# Shaping a minibinder against a small secreted protein from leotiomyceta

Target, a small secreted protein from leotiomyceta (possibly one domain of it): MFKPLISLFALALTAAAEAAHTPLNITAISSRNGYSVLECWQLASVPVEAMSAANYLVGETTKATWSRIEPRTTVGEAWAPSVQLSIILNGLIRITSPAPAPDPQNSSASIPLPDQTGASGDTARPQTNVAYIMPGTLRSSVVIAADLKSLSTVVGHYTEFPSDEPTILVQIPFQDNKAPEHTILHDGACI

Starting binder: DDDDDDDEDLIEVLKEILKTSPPEEIRRIPAVRRYIERFKRRAEESGSMSPELKELLELYKKII

Co-folded model of the target and the binder:
Amino acid sequence: MFKPLISLFALALTAAAEAAHTPLNITAISSRNGYSVLECWQLASVPVEAMSAANYLVGETTKATWSRIEPRTTVGEAWAPSVQLSIILNGLIRITSPAPAPDPQNSSASIPLPDQTGASGDTARPQTNVAYIMPGTLRSSVVIAADLKSLSTVVGHYTEFPSDEPTILVQIPFQDNKAPEHTILHDGACI
Amino acid sequence: DDDDDDDEDLIEVLKEILKTSPPEEIRRIPAVRRYIERFKRRAEESGSMSPELKELLELYKKII
């Protein structure tokens, strides 16, 4: 009678996996069926422990720009100019995605799509979600914009900078417009 | 100064944030506290407070 070493090996693997896998989740503006959509992305990056930190490679990048947006600015419908990481240093962004259809309420309120061929149709408009980007936490201070106009051909996202202070962004394009590898955890911003 | 209408959008967005975010996350965001403290100071200096700002402050009080 012998016990396989597999049982001891499986326990060690389980413990190591739990210790090594605190995922990095980042809110993203993506494209689905020609519509911009908010998603929560879990990056595939596995952290490297060094210098008393867990270090996550987010992606290969080209350059960084520092942008100032004047207080109380409404951009309206917009698209990602490139696939990029944005980091907010000051101010506040309200992102609605997909951008709402014009309606009499004159706000960013969403309207469900009419059920013409059913919500399960190939071209069904995604549910509208709102994200708030502001300094303070990982989840609130970064966003990946990946909704290129060539992908969100029907509707982009809607951008507002409602702060009474300037909004300051650092915007960092990914090399070759290549978004980081990820899985989609859910629709809407990471919590 | 006469900036109340200029700030209505910000106040409504802050109310949305307070209503839709976990209280622990709000407490960790210094920017929210700074906006609210600045509005409180402006209201004290002017001697008036809009209904929208009153609602915002009541929501925030429940979180702190």

All structures and changes in binding described here are computed predictions, not measurements.

## Step 1: D6W

The predicted affinity class for D6W is severely compromised. D6, in the binder's first helix, lies against the target's R72 and makes a backbone hydrogen bond to it. With tryptophan there, no reliable complex emerges. The large ring may be hard to accommodate beside the arginine. The starting design remains the running best.

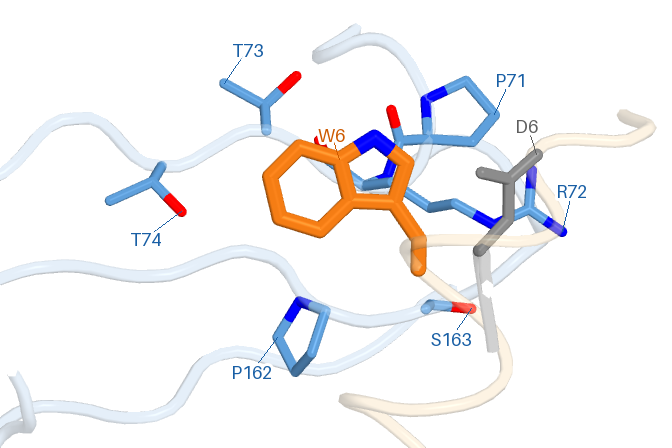
D6W laid onto the earlier pose near the target's R72 and T74, with the old side chain gray, the new one orange and target residues blue. The close-ups each come from a single predicted structure, whose polar contacts are dashed; some don't hold up in repeat predictions, and the text doesn't count them.

## Step 2: D7N+L10K+I17M+R38A

Mutant D7N+L10K+I17M+R38A shows greatly diminished target binding in the prediction. In the running best, D7 forms a salt bridge with the target's R72, and R38 pairs with its D164 and E165. L10 rests on target residues P162, S163 and D164, and I17 on Y132 and M134.

The variant has no dependable pose. Removing bridging charges and putting lysine at a packing position could each be costly, but their effects cannot be separated. None is kept.

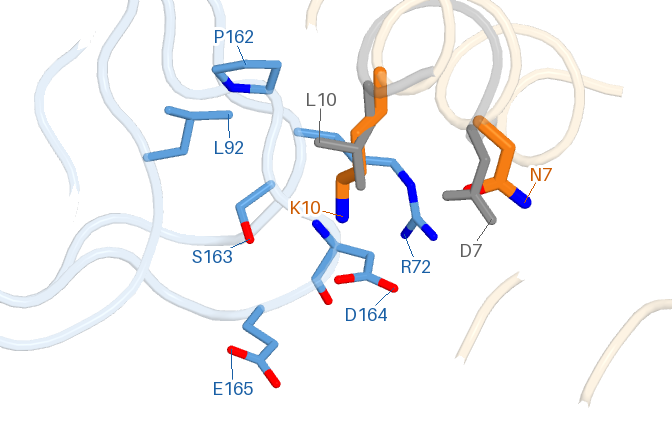
L10K and D7N laid onto the earlier pose, near the target's R72, P162, S163 and D164.

## Step 3: D7P+P22I+V32L

Probably, D7P+P22I+V32L leaves the binder holding the target far less tightly, and it is discarded. Beforehand, D7 bridges to the target's R72, P22 grazes its I191, and V32 lies on its M134. Afterwards the binder cannot be placed with confidence. Proline removes the charge and may disturb the first helix, though the other mutations could also contribute.

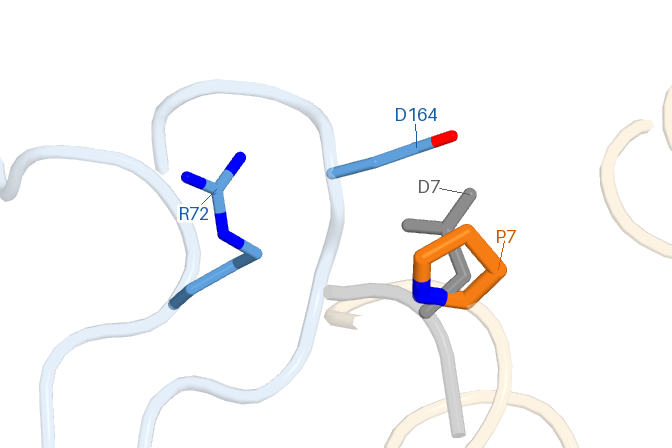
D7P with the target's R72 and D164.

## Step 4: S21F

In terms of predicted binding, S21F makes the binder far superior to the running best. S21, in the loop after the first helix, has no lasting contact with the target. Phenylalanine reaches the target's Y132, M134, S140 and I191. Nearby, the binder's I17 gains contact with target L92, and its T20 with Y132.

The likely lesson is that an aromatic ring covers a largely nonpolar surface that serine leaves unused. S21F is carried forward.

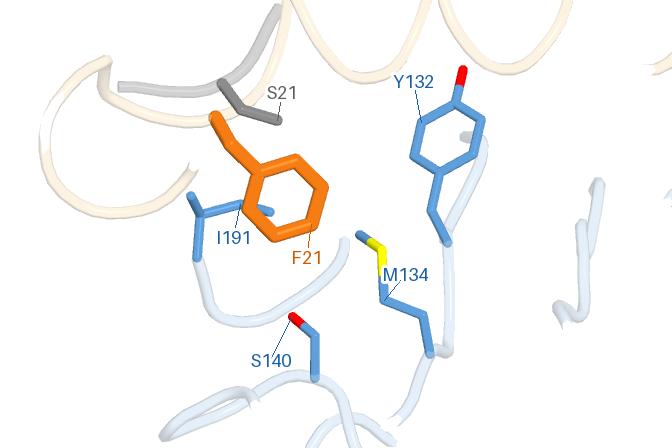
S21F with the target's Y132, M134, S140 and I191.

## Step 5: D6E+F21T+I29L+R33K

For the D6E+F21T+I29L+R33K variant, the computed strength of binding shrinks sharply. In the running best, D6 hydrogen-bonds to the target's R72, F21 covers the patch around Y132, and I29 touches M134 and T137. R33 has no regular partner.

No credible pose is found. Losing the F21 ring is a natural suspect, but the other mutations, conservative as they look, are not cleared. The set is dropped.

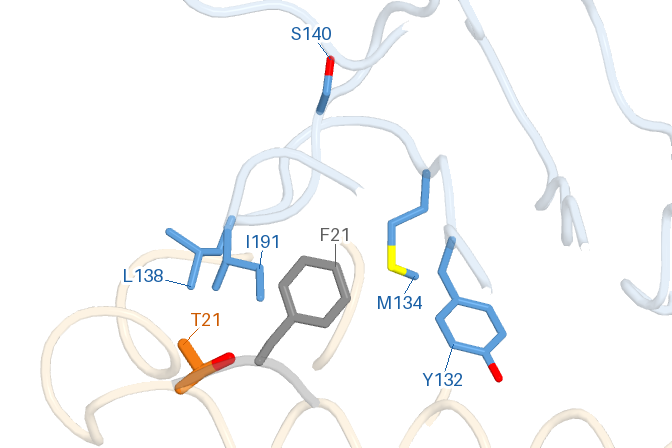
F21T with the target's Y132, M134, S140 and I191.

## Step 6: D9L+I29M+A31I+V32I

The predicted affinity class for D9L+I29M+A31I+V32I is improved. D9 in the first helix and A31 in the third previously make no consistent contact. Now L9 lies against the target's E160 and P162, and I31 against its P135. M29 keeps the contacts with M134 and T137, while I32, like the valine, only brushes M134. The binder's E12 also gains a salt bridge to target R94, and V13 reaches L92.

Added nonpolar packing plausibly explains the gain, although no single mutation can be credited. All four enter the running best.

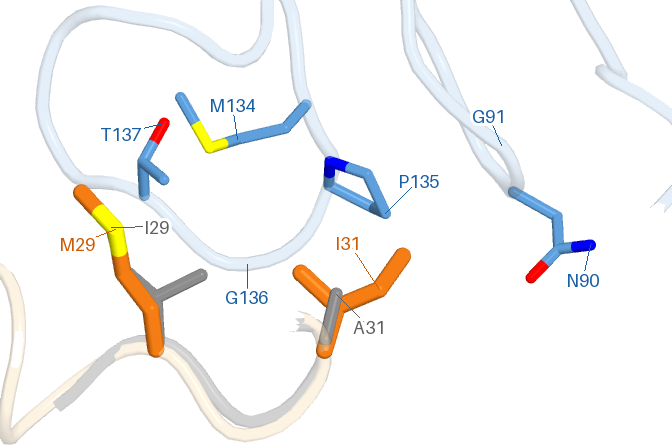
I29M and A31I with the target's G91, M134, P135 and T137.

## Step 7: V13L+E16F+P22V+R38D

Mutant V13L+E16F+P22V+R38D has its modelled target binding heavily diminished and is set aside. V13 normally nestles among the target's L92, R94, Y132 and P162. E16 makes a salt bridge to R94 and a hydrogen bond to Y132, while P22 hardly meets the target.

The variant yields no trustworthy complex. Phenylalanine cannot reproduce the polar bonds of E16, leucine may crowd position 13, and R38D turns attraction to the target's D164 and E165 into potential repulsion. Any of these could matter.

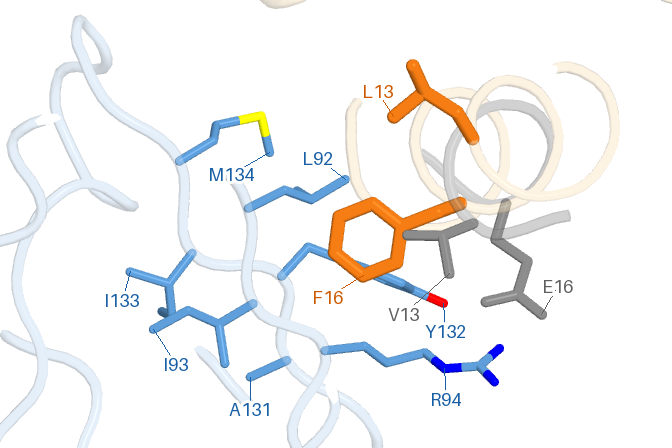
E16F and V13L laid onto the earlier pose, near the target's L92, R94 and Y132.

## Step 8: D6Q

Probably, D6Q leaves the binder gripping the target about as tightly as before. Glutamine lies against the target's R72 just as aspartate does. Read alongside step 1, this suggests that position 6 can spare its negative charge but not take a bulky ring. The running best keeps D6.

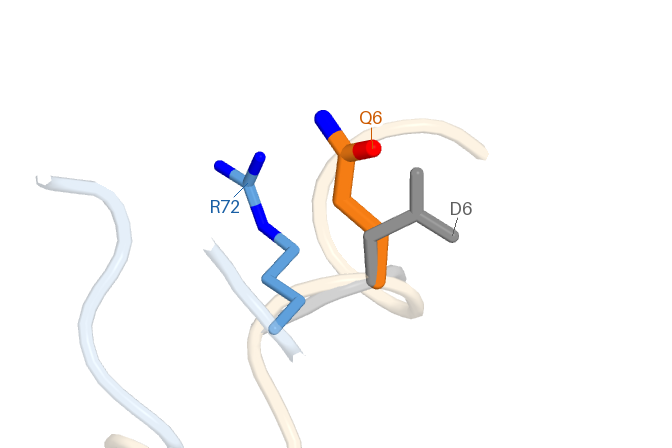
D6Q with the target's R72.

## Step 9: D5E+P22S+Y35D

In terms of binding the target, D5E+P22S+Y35D presumably makes the binder superior to the running best. Position 5 stays out of the interface, and P22S gives up a faint touch on the target's I191. In the third helix, D35 preserves the tyrosine's packing and hydrogen bond with target S163 and adds a hydrogen bond to the backbone of D164.

Elsewhere, the binder's F21 gains contact with R139, E25 with T137, and I31 with G91. L9 loses E160 and L10 loses D164, while D7 no longer sits close to that like-charged residue.

The new hydrogen bond and the adjusted fit may outweigh placing D35 near the acidic D164 and E165. The three mutations share the credit and are carried forward.

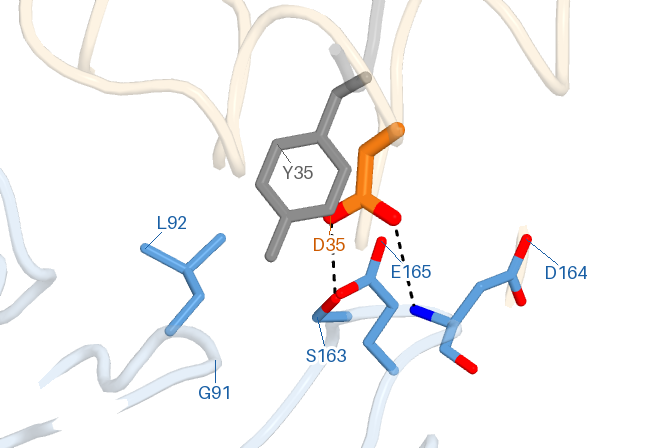
Y35D with the target's S163, D164 and E165.

## Step 10: L9V+F21Y+I31V

For the L9V+F21Y+I31V variant, the expected strength of binding shrinks greatly. V9 only skims the target's P162, on which leucine rested. V31 retains G91 but lacks the isoleucine's contacts with M134 and E165. Y21 lies on M134, T137 and I191, leaving Y132, R139 and S140. The binder's E16 also loses its bonds to R94 and Y132.

Shorter side chains and a displaced ring seem to loosen the interface, with individual shares unknown. None is retained.

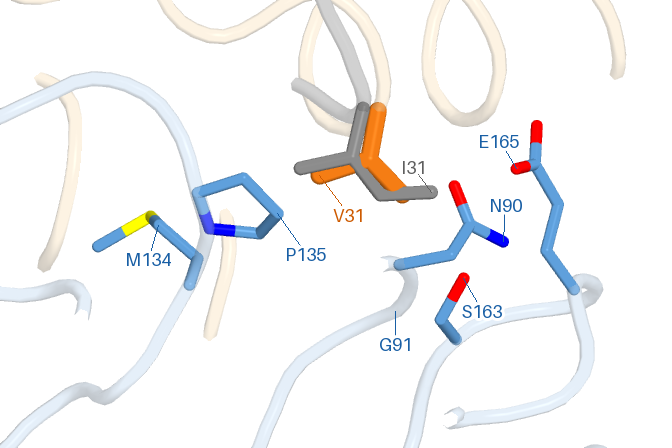
I31V with the target's G91, M134 and E165.

## Step 11: F21L

The predicted affinity class for F21L is compromised. Phenylalanine spans the target's Y132, M134, R139 and S140, whereas leucine makes only glancing contact with M134. The binder's I32 settles onto M134, apparently without making up the loss. Hydrophobicity alone therefore seems insufficient at position 21, where the ring's reach and flat face probably count. F21 stays.

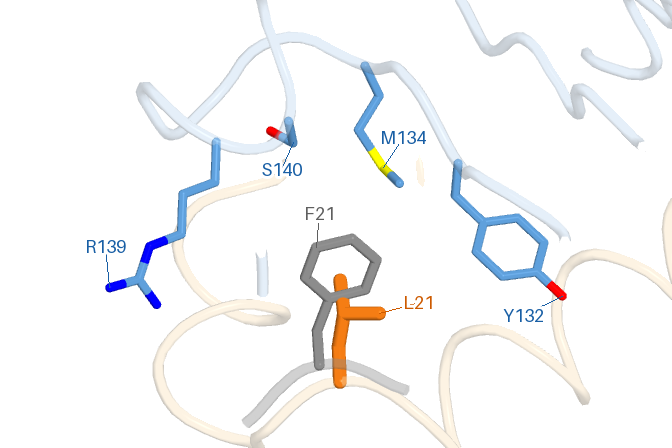
F21L with the target's Y132, M134, R139 and S140.

## Step 12: I31A

Mutant I31A shows markedly diminished target binding in the prediction. Isoleucine fits against the target's G91, M134 and E165, but alanine scarcely reaches N90, G91 and E165. The binder's I32 picks up L92 and M134, while T20 loses Y132.

This isolated reversal of a step 6 mutation shows that the current design depends on I31, presumably to fill space that a methyl group leaves open. I31 stays.

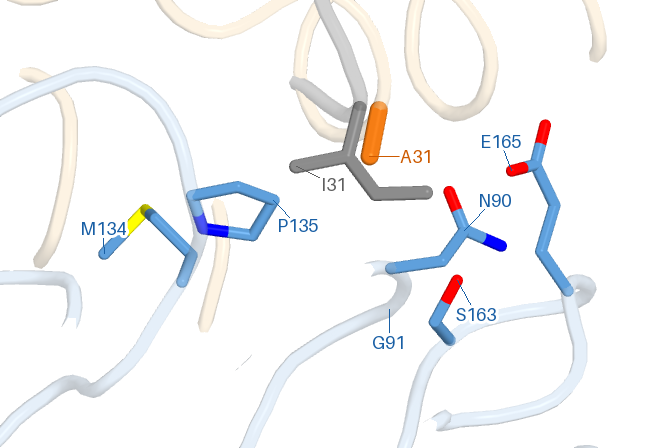
I31A with the target's N90, G91, M134 and E165.

## Step 13: R38K

Probably, R38K leaves the binder attached to the target about as tightly. Lysine maintains the salt bridges to the target's D164 and E165 and the packing on D164, though not on E165. Positive charge appears more important here than the particular shape of arginine. The running best retains R38.

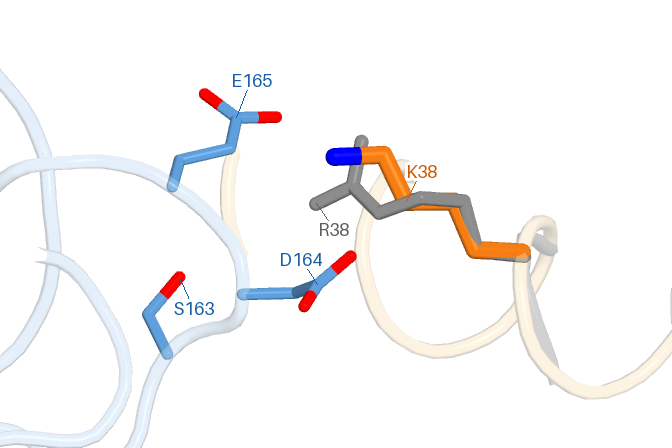
R38K with the target's D164 and E165.

## Step 14: L10Y

In terms of predicted binding, L10Y makes the binder far inferior to the running best. Tyrosine still lies on the target's P162 and S163, and additionally reaches R72. However, the binder's D6 loses R72, L9 loses P162, and E12 loses its salt bridge to R94.

The larger ring may push the first helix out of position, so a residue can gain a contact while its neighbours lose theirs. L10 is kept.

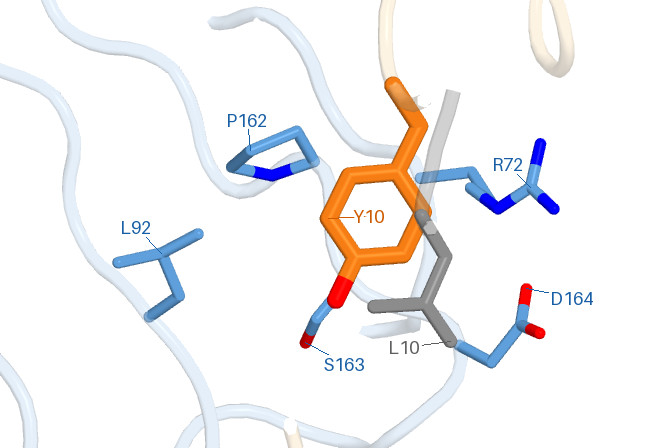
L10Y with the target's R72, P162 and S163.

## Step 15: R28T+I31A+R34H

For the R28T+I31A+R34H variant, the modelled strength of binding shrinks substantially. R28, in the second helix, only grazes the target's P135, G136 and T137, whereas T28 packs against G136 and hydrogen-bonds to its backbone. A31 keeps only G91. H34 still touches E165 but lacks the arginine's salt bridge to it and hydrogen bond to N90.

Because I31A alone is predicted to be very costly, this result says little about the other two mutations. The set is not adopted.

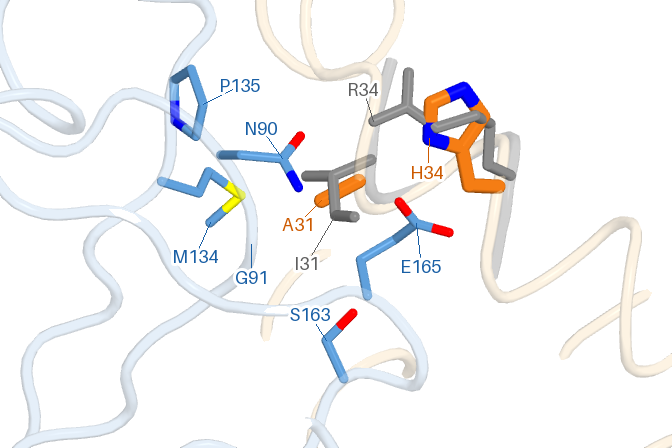
I31A and R34H with the target's N90, G91, M134 and E165.

## The final design and what the target favors

The overall best is the design from step 9, carrying D5E+D9L+S21F+P22S+I29M+A31I+V32I+Y35D. It has a confidently modelled interface and is predicted to bind far better than the start.

Final binder: DDDDEDDELLIEVLKEILKTFSPEEIRRMPIIRRDIERFKRRAEESGSMSPELKELLELYKKII

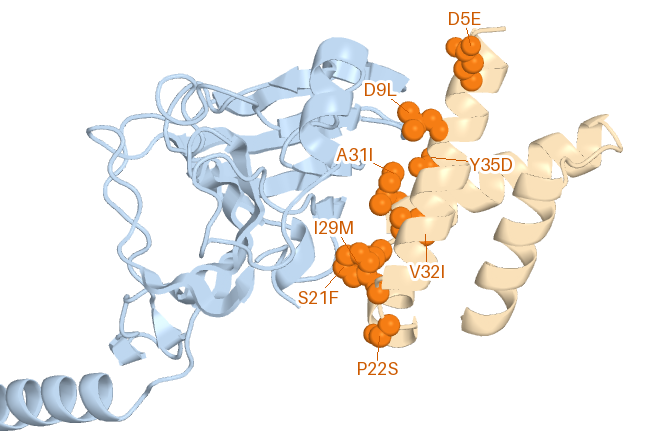
The final complex, with the target pale blue, the binder pale orange and side chains that differ from the start as orange spheres.

The predictions favor well-fitted nonpolar side chains on the target's L92, Y132, M134 and P162 and the surrounding surface. The clearest preferences in the binder are phenylalanine at 21, isoleucine at 31 and leucine at 10. L9, V13, I17 and M29 extend this packing, though none is tested alone.

Around it, the favored design places acidic binder residues opposite target arginines: D7 with R72, E12 and E16 with R94, and E25 with R139. The target's D164 and E165 are met by the binder's R38, where lysine also serves, and E165 by R34 as well. Binder D35 supplies hydrogen bonds to S163 and the D164 backbone.

The predictions argue against tryptophan at binder position 6, tyrosine at 10, and smaller side chains at 21 or 31. Removing or reversing the bridging charges also looks risky, although that evidence comes only from combined mutations.